# Fitting a minibinder to a single-stranded DNA-binding protein

A site that mixes hydrophobic side chains with charges of both signs poses a chemical problem: a binder must cover the greasy surface without leaving nearby charges stripped of water and unpaired. The single-stranded DNA-binding protein of the Chryseobacterium group presented such a site across helix and strand surfaces. The structures here were modeled, so every effect on binding is a prediction rather than a measurement.

Target sequence, possibly one domain of the protein: MSLRNKVTLIGHTGKEVEIFNYENGNKQATVSIATNDYYTKANGEKVEETQWHNLVAYGKTAEVMEKYMPKGKEIAIEGKLTYRSYDDKDGVKRMITEIRVEELVLLGSK

Starting minibinder, 94 residues: GKEEEEEEEDEEDEEYLLISAAKMFAKIYRRFNGENFDKDDKDEIVEKLYKEFADLFDDDTDYVRVFEELYNKDLSEDELEKLLIKLFLEKLKQ

Predicted starting complex, target first:
């Protein structure tokens, strides 16, 4: 396992998992995950920060995500930071940061 | 038949989830165990992980006690993971 590119995130999914089925039979799953950080300002005020992350998975992981991850599900993932580009509807090239999921754990609360 | 294929797929899914849970337990007790991690946050994750795992089985096995006994053994993360996977898959076959 490489140490050079590894991400661990624990949080809640923001929507239903979106599935894309390739013609070759491969499956892709995408979903957003929210993580919450808590810190205290110098004046004693406590702050909650929420960060949103884009997850992408393939194969068996995508199948599990499709079946077992409703909106709001708490999960833990380990994966790899990746970047890809796409053309939006106006033809403008955009870059998106995604975490490619390598390990997925469901956390019980639903 | 089609019913047999669906049952095999469900068993594969359960196996995947159990293996993933065993890996996370091993990480929590070996890799993520230190002063720099919030203990209350870690305890909450452990309880949620246990709860998810317990719901996959149809029994009341005291997995909290089992994991505490395994945690106190002098096992590496890899050894703990392999032992937990073995125990979980044997239980799933019942």
């Amino acid at each position: 396992m490489s140490l050079r590119n590894k991400v661990t995130l624990i949080g809640h999914t923001g929507k239903e998992v979106e599935i894309f089925n390739y013609e070759n039979g491969n499956k892709q799953a995408t979903v957003s995950i929210a993580t919450n950080d808590y810190y205290t300002k110098a004046n004693g005020e406590k702050v909650e920060e929420t960060q949103w992350h884009n997850l992408v998975a393939y194969g068996k992981t995508a199948e599990v995500m499709e079946k077992y991850m409703p909106k709001g599900k708490e999960i833990a993932i380990e994966g790899k930071l990746t970047y890809r580009s796409y053309d939006d509807k106006d033809g403008v090239k955009r870059m998106i940061t995604e975490i490619r999921v390598e390990e997925l754990v469901l956390l019980g609360s639903k | 038949g089609k019913e047999e294929e669906e049952e095999e797929e469900d068993e594969e899914d359960e196996e995947y989830l159990l293996i993933s849970a065993a890996k996370m337990f091993a990480k929590i007790y070996r890799r993520f165990n230190g002063e720099n991690f919030d203990k209350d946050d870690k305890d909450e994750i452990v309880e949620k992980l246990y709860k998810e795992f317990a719901d996959l089985f149809d029994d009341d096995t005291d997995y909290v006690r089992v994991f505490e006994e395994l945690y106190n053994k002098d096992l590496s993360e890899d050894e703990l993971e392999k032992l937990l996977i073995k125990l979980f898959l044997e239980k799933l076959k019942q």

Each round mutated the incumbent, the best design so far. Mutated positions always belong to the binder.

## Round 1: D to E at position 13, R to P at position 31

In binder helix 1, D13 formed salt bridges with target K60 and K67, and both packed against and hydrogen-bonded to target Y68. R31 paired with target E78. The variant ranked worse and was dropped. It could not be placed reliably on the target; proline may have disturbed the helix, though neither mutation was isolated.

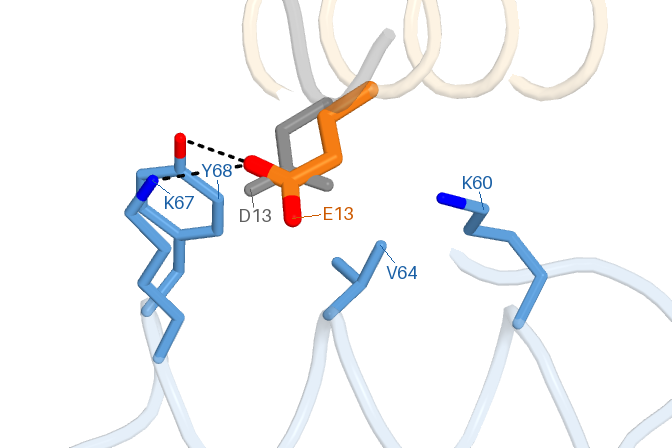
D to E at position 13 near target K60, V64, K67 and Y68, with the old side chain gray, the new one orange and target residues blue. Throughout, dashed lines are the polar contacts of just the one model drawn; the text follows the consensus of the predictions, so the two can differ.

## Round 2: E to K at position 9, D to E at 13, R to E at 31, K to R at 51

E9 paired with target K67 but lay near the like-charged target E63. D13 and R31 held their salt bridges, while K51 grazed target G108. Predicted binding was sharply reduced, with no dependable binding mode. The two charge reversals may have turned attraction into repulsion.

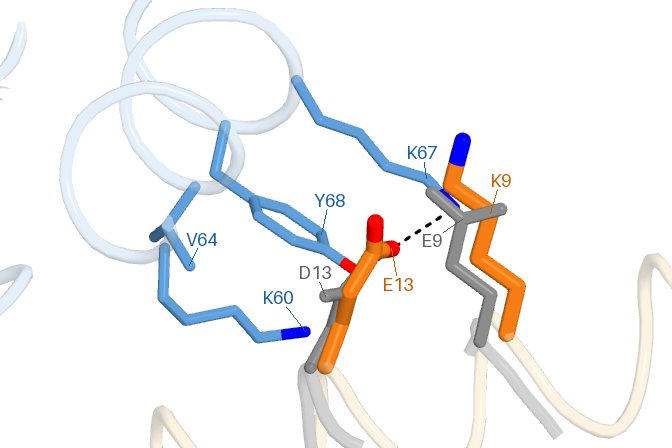
D to E at position 13 and E to K at 9, near target K60, V64, K67 and Y68.

## Round 3: E to I at position 14, L to G at position 84

Neither E14 nor L84, in helix 4, touched the target consistently. The pair was expected to hurt binding. Both positions stayed out of contact; elsewhere, binder S20 and M24 gained contacts and R31 lost its salt bridge. Glycine may have destabilized the binder's own fold.

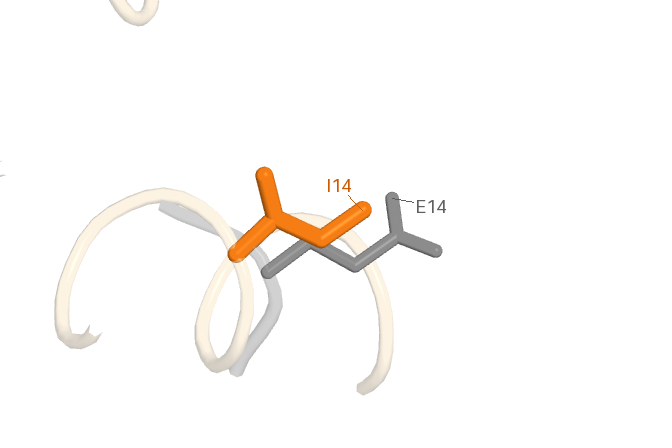
E to I at position 14, with no target residue close enough to draw.

## Round 4: E to T at position 14

E14 had no regular target partner. Predicted binding was essentially unchanged, and the incumbent stayed. Threonine found no partner either, suggesting a tolerant position.

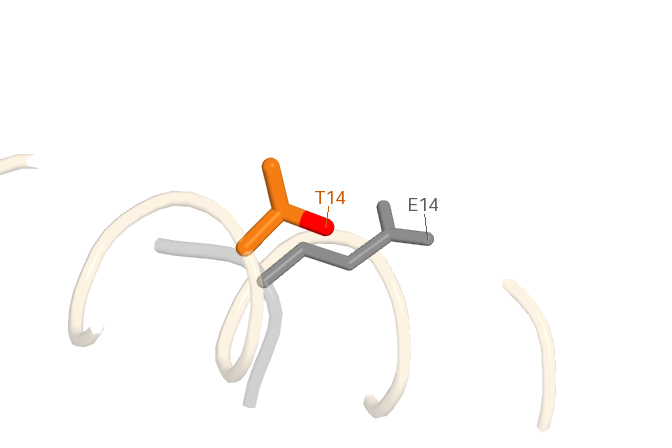
E to T at position 14, with no target residue nearby.

## Round 5: M to F at position 24, F to M at position 25

M24 rested against target strand residues A76 and V105, while F25 made no lasting contact. This variant ranked better and became the incumbent. F24 kept the same partners and binder L49 reached target V105, although R31 lost its salt bridge. A rigid ring may suit this hydrophobic patch better than flexible methionine, but either mutation could have contributed.

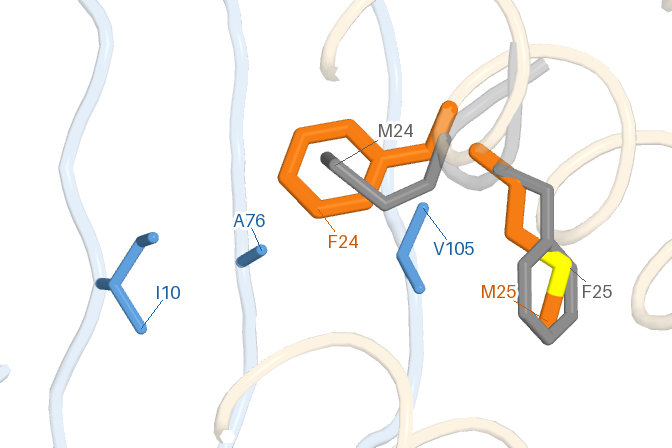
M to F at position 24 and F to M at 25, with target I10, A76 and V105.

## Round 6: E to A at position 9, K to E at position 48

E9 now only brushed target K67. K48, in helix 2, packed against target E74 and L107, formed a salt bridge with E74, and shared a backbone hydrogen bond with target G108. The mutations were predicted to diminish binding. A9 still brushed K67, whereas E48 lost the lysine's contacts and set its negative charge beside E74, making repulsion a likely cause.

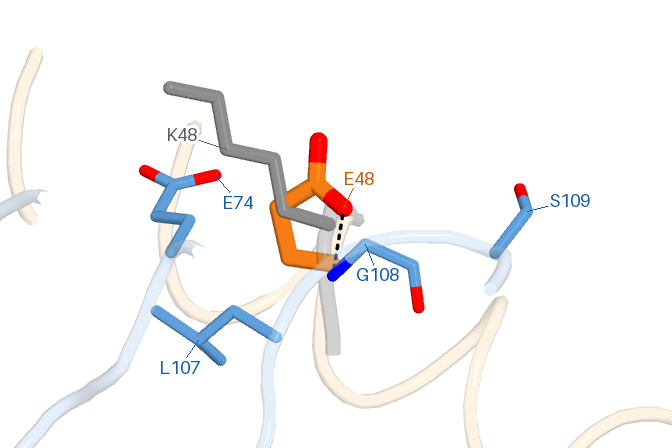
K to E at position 48, with target E74, L107, G108 and S109.

## Round 7: Y to M at position 16, L to V at 17, K to Y at 27, K to L at 48

Y16 lay against target K60 and V64 and hydrogen-bonded to target T61. L17 covered target V64, Y68 and L106. K27 paired with target E78 and E103, and K48 with target E74. The design ranked far worse and had no credible placement. Smaller hydrophobic side chains and lost positive charges may both have mattered.

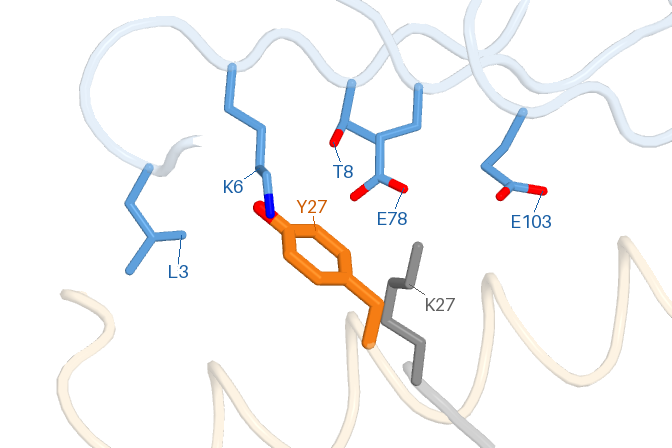
K to Y at position 27, with target L3, K6, T8, E78 and E103.

## Round 8: F to S at position 24, R to T at 31, K to A at 48, E to L at 52

F24 covered its hydrophobic patch, R31 had no steady partner, and K48 held target E74. E52 paired with target K73 and lay along target L106 to G108. Predicted binding was greatly reduced. The docking became uncertain, plausibly because a ring and two charge pairs disappeared together.

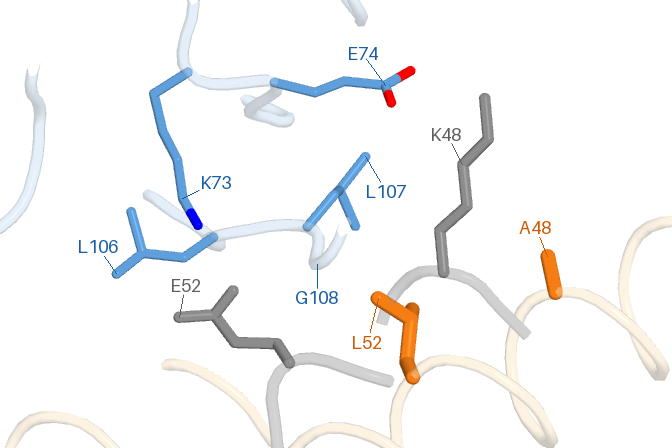
E to L at position 52 and K to A at 48, overlaid on the earlier design's pose, with target K73, E74, L106, L107 and G108.

## Round 9: L to Q at position 17, F to W at 24, K to E at 27, I to L at 45

L17 and F24 sat on hydrophobic surface, K27 bridged target E78 and E103, and I45 touched target I10. This set was expected to hurt badly, and no trustworthy complex emerged. Polar glutamine on a greasy patch, an oversized ring, or glutamate facing glutamates could each have been responsible.

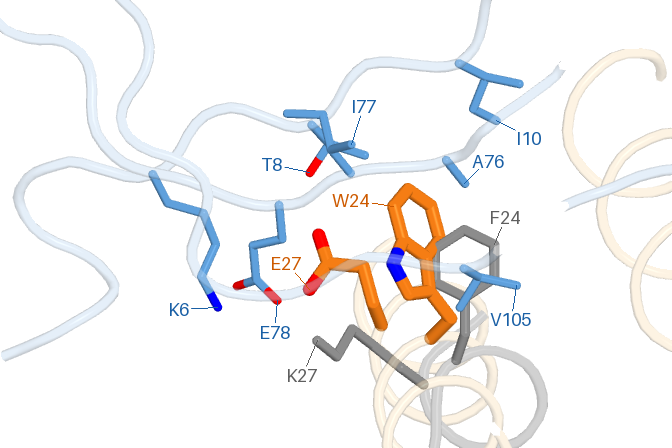
F to W at position 24 and K to E at 27, with target K6, T8, I10, A76, I77, E78 and V105.

## Round 10: S to L at position 20

S20 made only glancing contact with target L104 and V105. The variant ranked about level and was not kept. Leucine packed against target E103 while binder Y16 lost its hydrogen bond to target T61, perhaps an even trade.

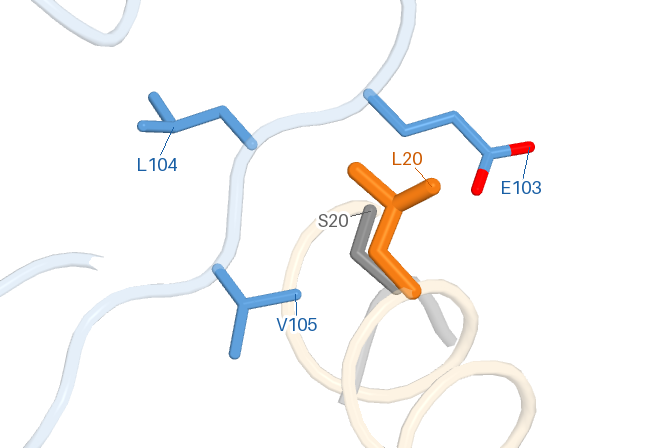
S to L at position 20, with target E103, L104 and V105.

## Round 11: E to D at position 9

E9 scarcely reached target K67. Predicted binding was about unchanged, so the incumbent remained. The shorter acid made equally faint contact, suggesting that length mattered little here.

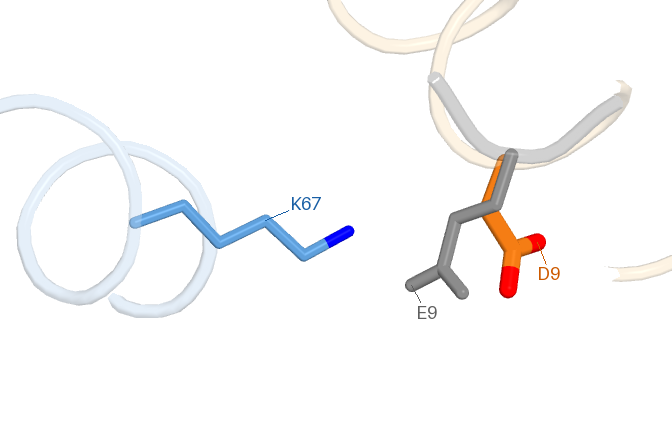
E to D at position 9, beside target K67.

## Round 12: D to R at position 13, Y to M at 16, A to I at 21, E to V at 52

D13 and Y16 engaged the target's helical face, A21 skimmed target V105, and E52 paired with target K73. The combination was predicted to diminish binding severely and gave no reliable pose. Arginine between target K60 and K67 was one plausible liability, and losing the acid at position 52 another.

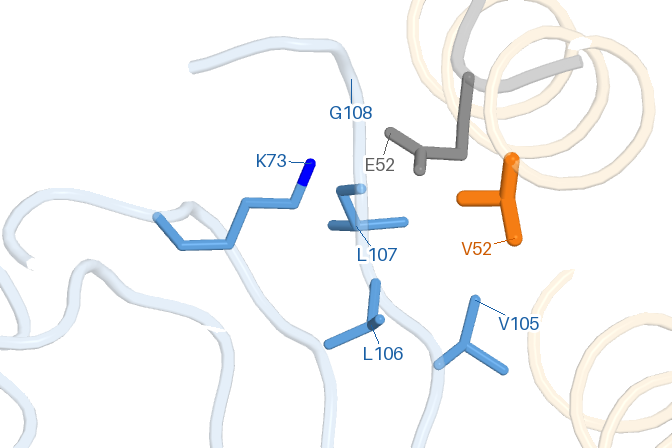
E to V at position 52, with target K73, V105, L106, L107 and G108.

## Round 13: L to F at position 92

L92, in helix 4, lay outside the interface. Predicted binding was improved, and the mutation was carried forward. F92 made no steady target contact either. Binder S20 regained a hydrogen bond to the target L104 backbone and R31 its salt bridge, while L49 left target V105. Altered internal packing is possible, but the contacts offered no direct explanation.

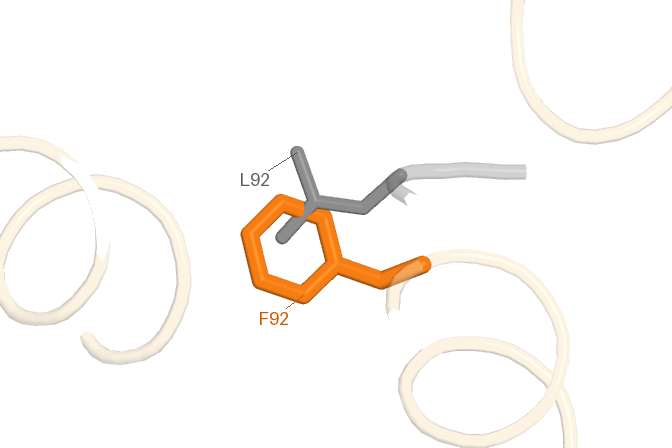
L to F at position 92, with no target residue in drawing range.

## Round 14: K to L at position 48, E to D at position 52

K48 still held target E74 and G108, and E52 leaned on target L106. The pair ranked far worse. Both new side chains packed against target L107, and D52 hydrogen-bonded to the G108 backbone. These contacts apparently could not replace the lysine's salt bridge and backbone hydrogen bond.

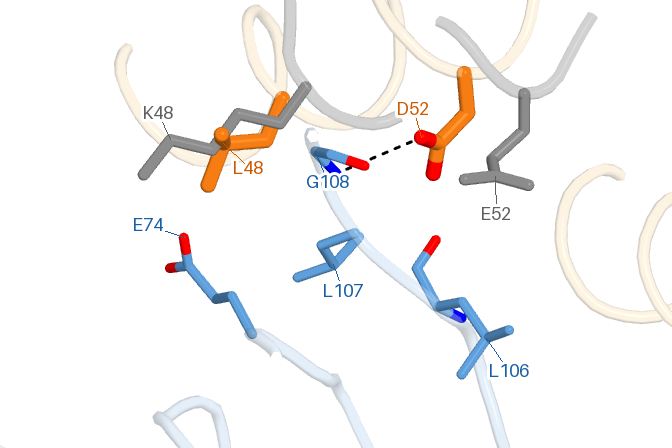
K to L at position 48 and E to D at 52, with target E74, L106, L107 and G108.

## Round 15: D to L at position 13, E to T at 14, I to L at 28, F to H at 53

D13 retained its polar contacts with target K60, K67 and Y68; the other three lacked regular partners. The mutations were predicted to boost binding, and all four entered the incumbent.

L13 packed against target K60, E63, V64, K67 and Y68, and binder E12 took up a salt bridge with K60. T14 grazed target Y68, while L28 and H53 stayed out of contact. Lysines have long hydrocarbon stems, so a charged patch can also offer a hydrophobic seat. Leucine probably exploited this, although it was never tested alone.

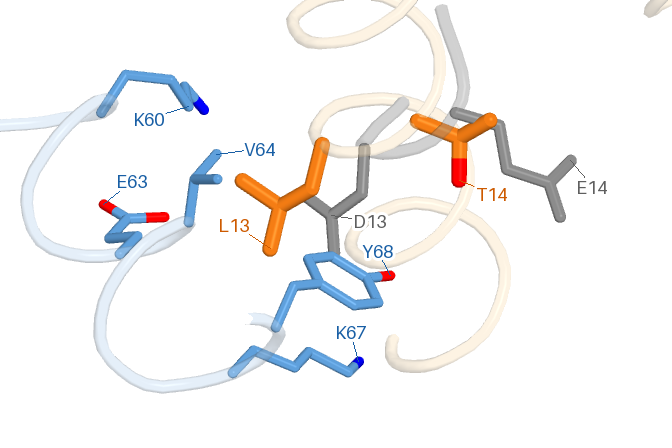
D to L at position 13 and E to T at 14, with target K60, E63, V64, K67 and Y68.

## Round 16: K to R at position 27, Y to F at position 50

K27 paired with target E78, and Y50 had no stable target contact. Predicted binding was effectively unchanged, and neither mutation was retained. Arginine preserved the salt bridge and F50 remained uninvolved, suggesting that either positive side chain could serve at position 27.

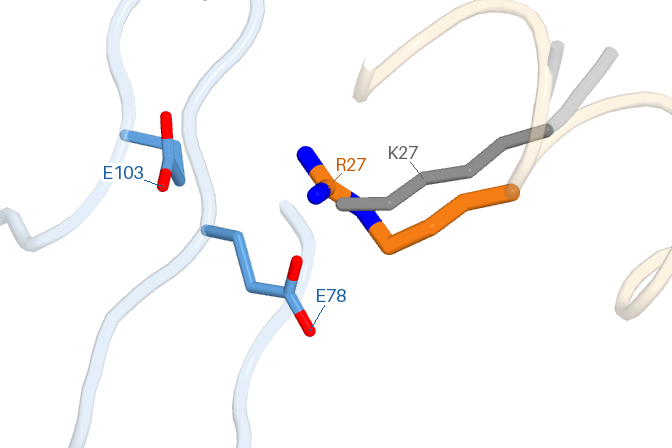
K to R at position 27, with target E78 and E103.

## Round 17: L to I at position 13, K to M at position 48

L13 spanned the target's helical patch, and K48 engaged target E74, L107 and G108. The variant ranked far worse. I13 touched only target K67 and Y68, perhaps because isoleucine branches closer to the backbone. M48 kept some packing but lost the salt bridge and backbone hydrogen bond. Either loss could explain the drop.

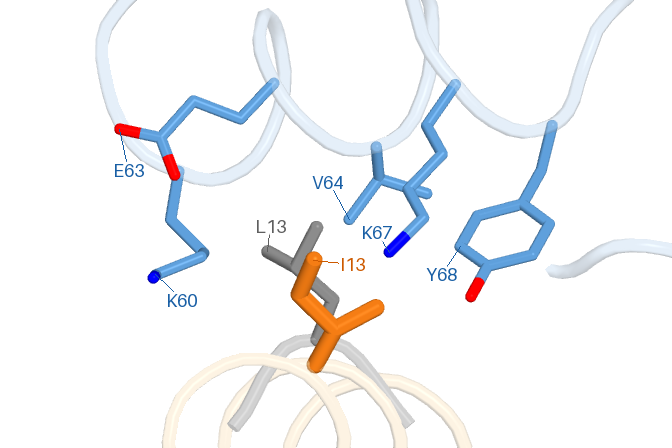
L to I at position 13, with target K60, E63, V64, K67 and Y68.

## The final design and what the target wants

The best design came from round 15, carried the mutations of rounds 5 and 13 as well, and ranked far better than the start, with a confidently predicted interface.

Final sequence: GKEEEEEEEDEELTEYLLISAAKFMAKLYRRFNGENFDKDDKDEIVEKLYKEHADLFDDDTDYVRVFEELYNKDLSEDELEKLLIKLFLEKFKQ

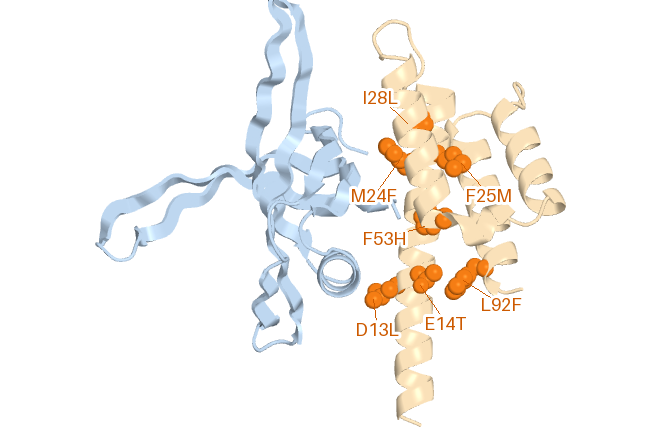
The final complex, with the target pale blue, the binder pale orange and side chains that differ from the start as orange spheres.

On binder helix 1, the predictions favored a hydrophobic stripe: L13, Y16 and L17 around target V64 and Y68, and F24 over target A76 and V105. Complementary charges flanked it, with binder D10 and E12 meeting target K67 and K60, K23 meeting target E103, and lysine or arginine at position 27 meeting target E78. Binder S20 hydrogen-bonded to the target L104 backbone.

On helix 2, they favored K48 facing target E74, E52 facing target K73, and L49 against target L107. Away from the interface, they preferred phenylalanine to leucine at position 92.

Every variant that replaced K48 or E52 ranked worse, though always alongside other mutations. With the same caveat, the predictions argued against like charges facing each other, polar residues at positions 17 and 24, and proline or glycine within the helices.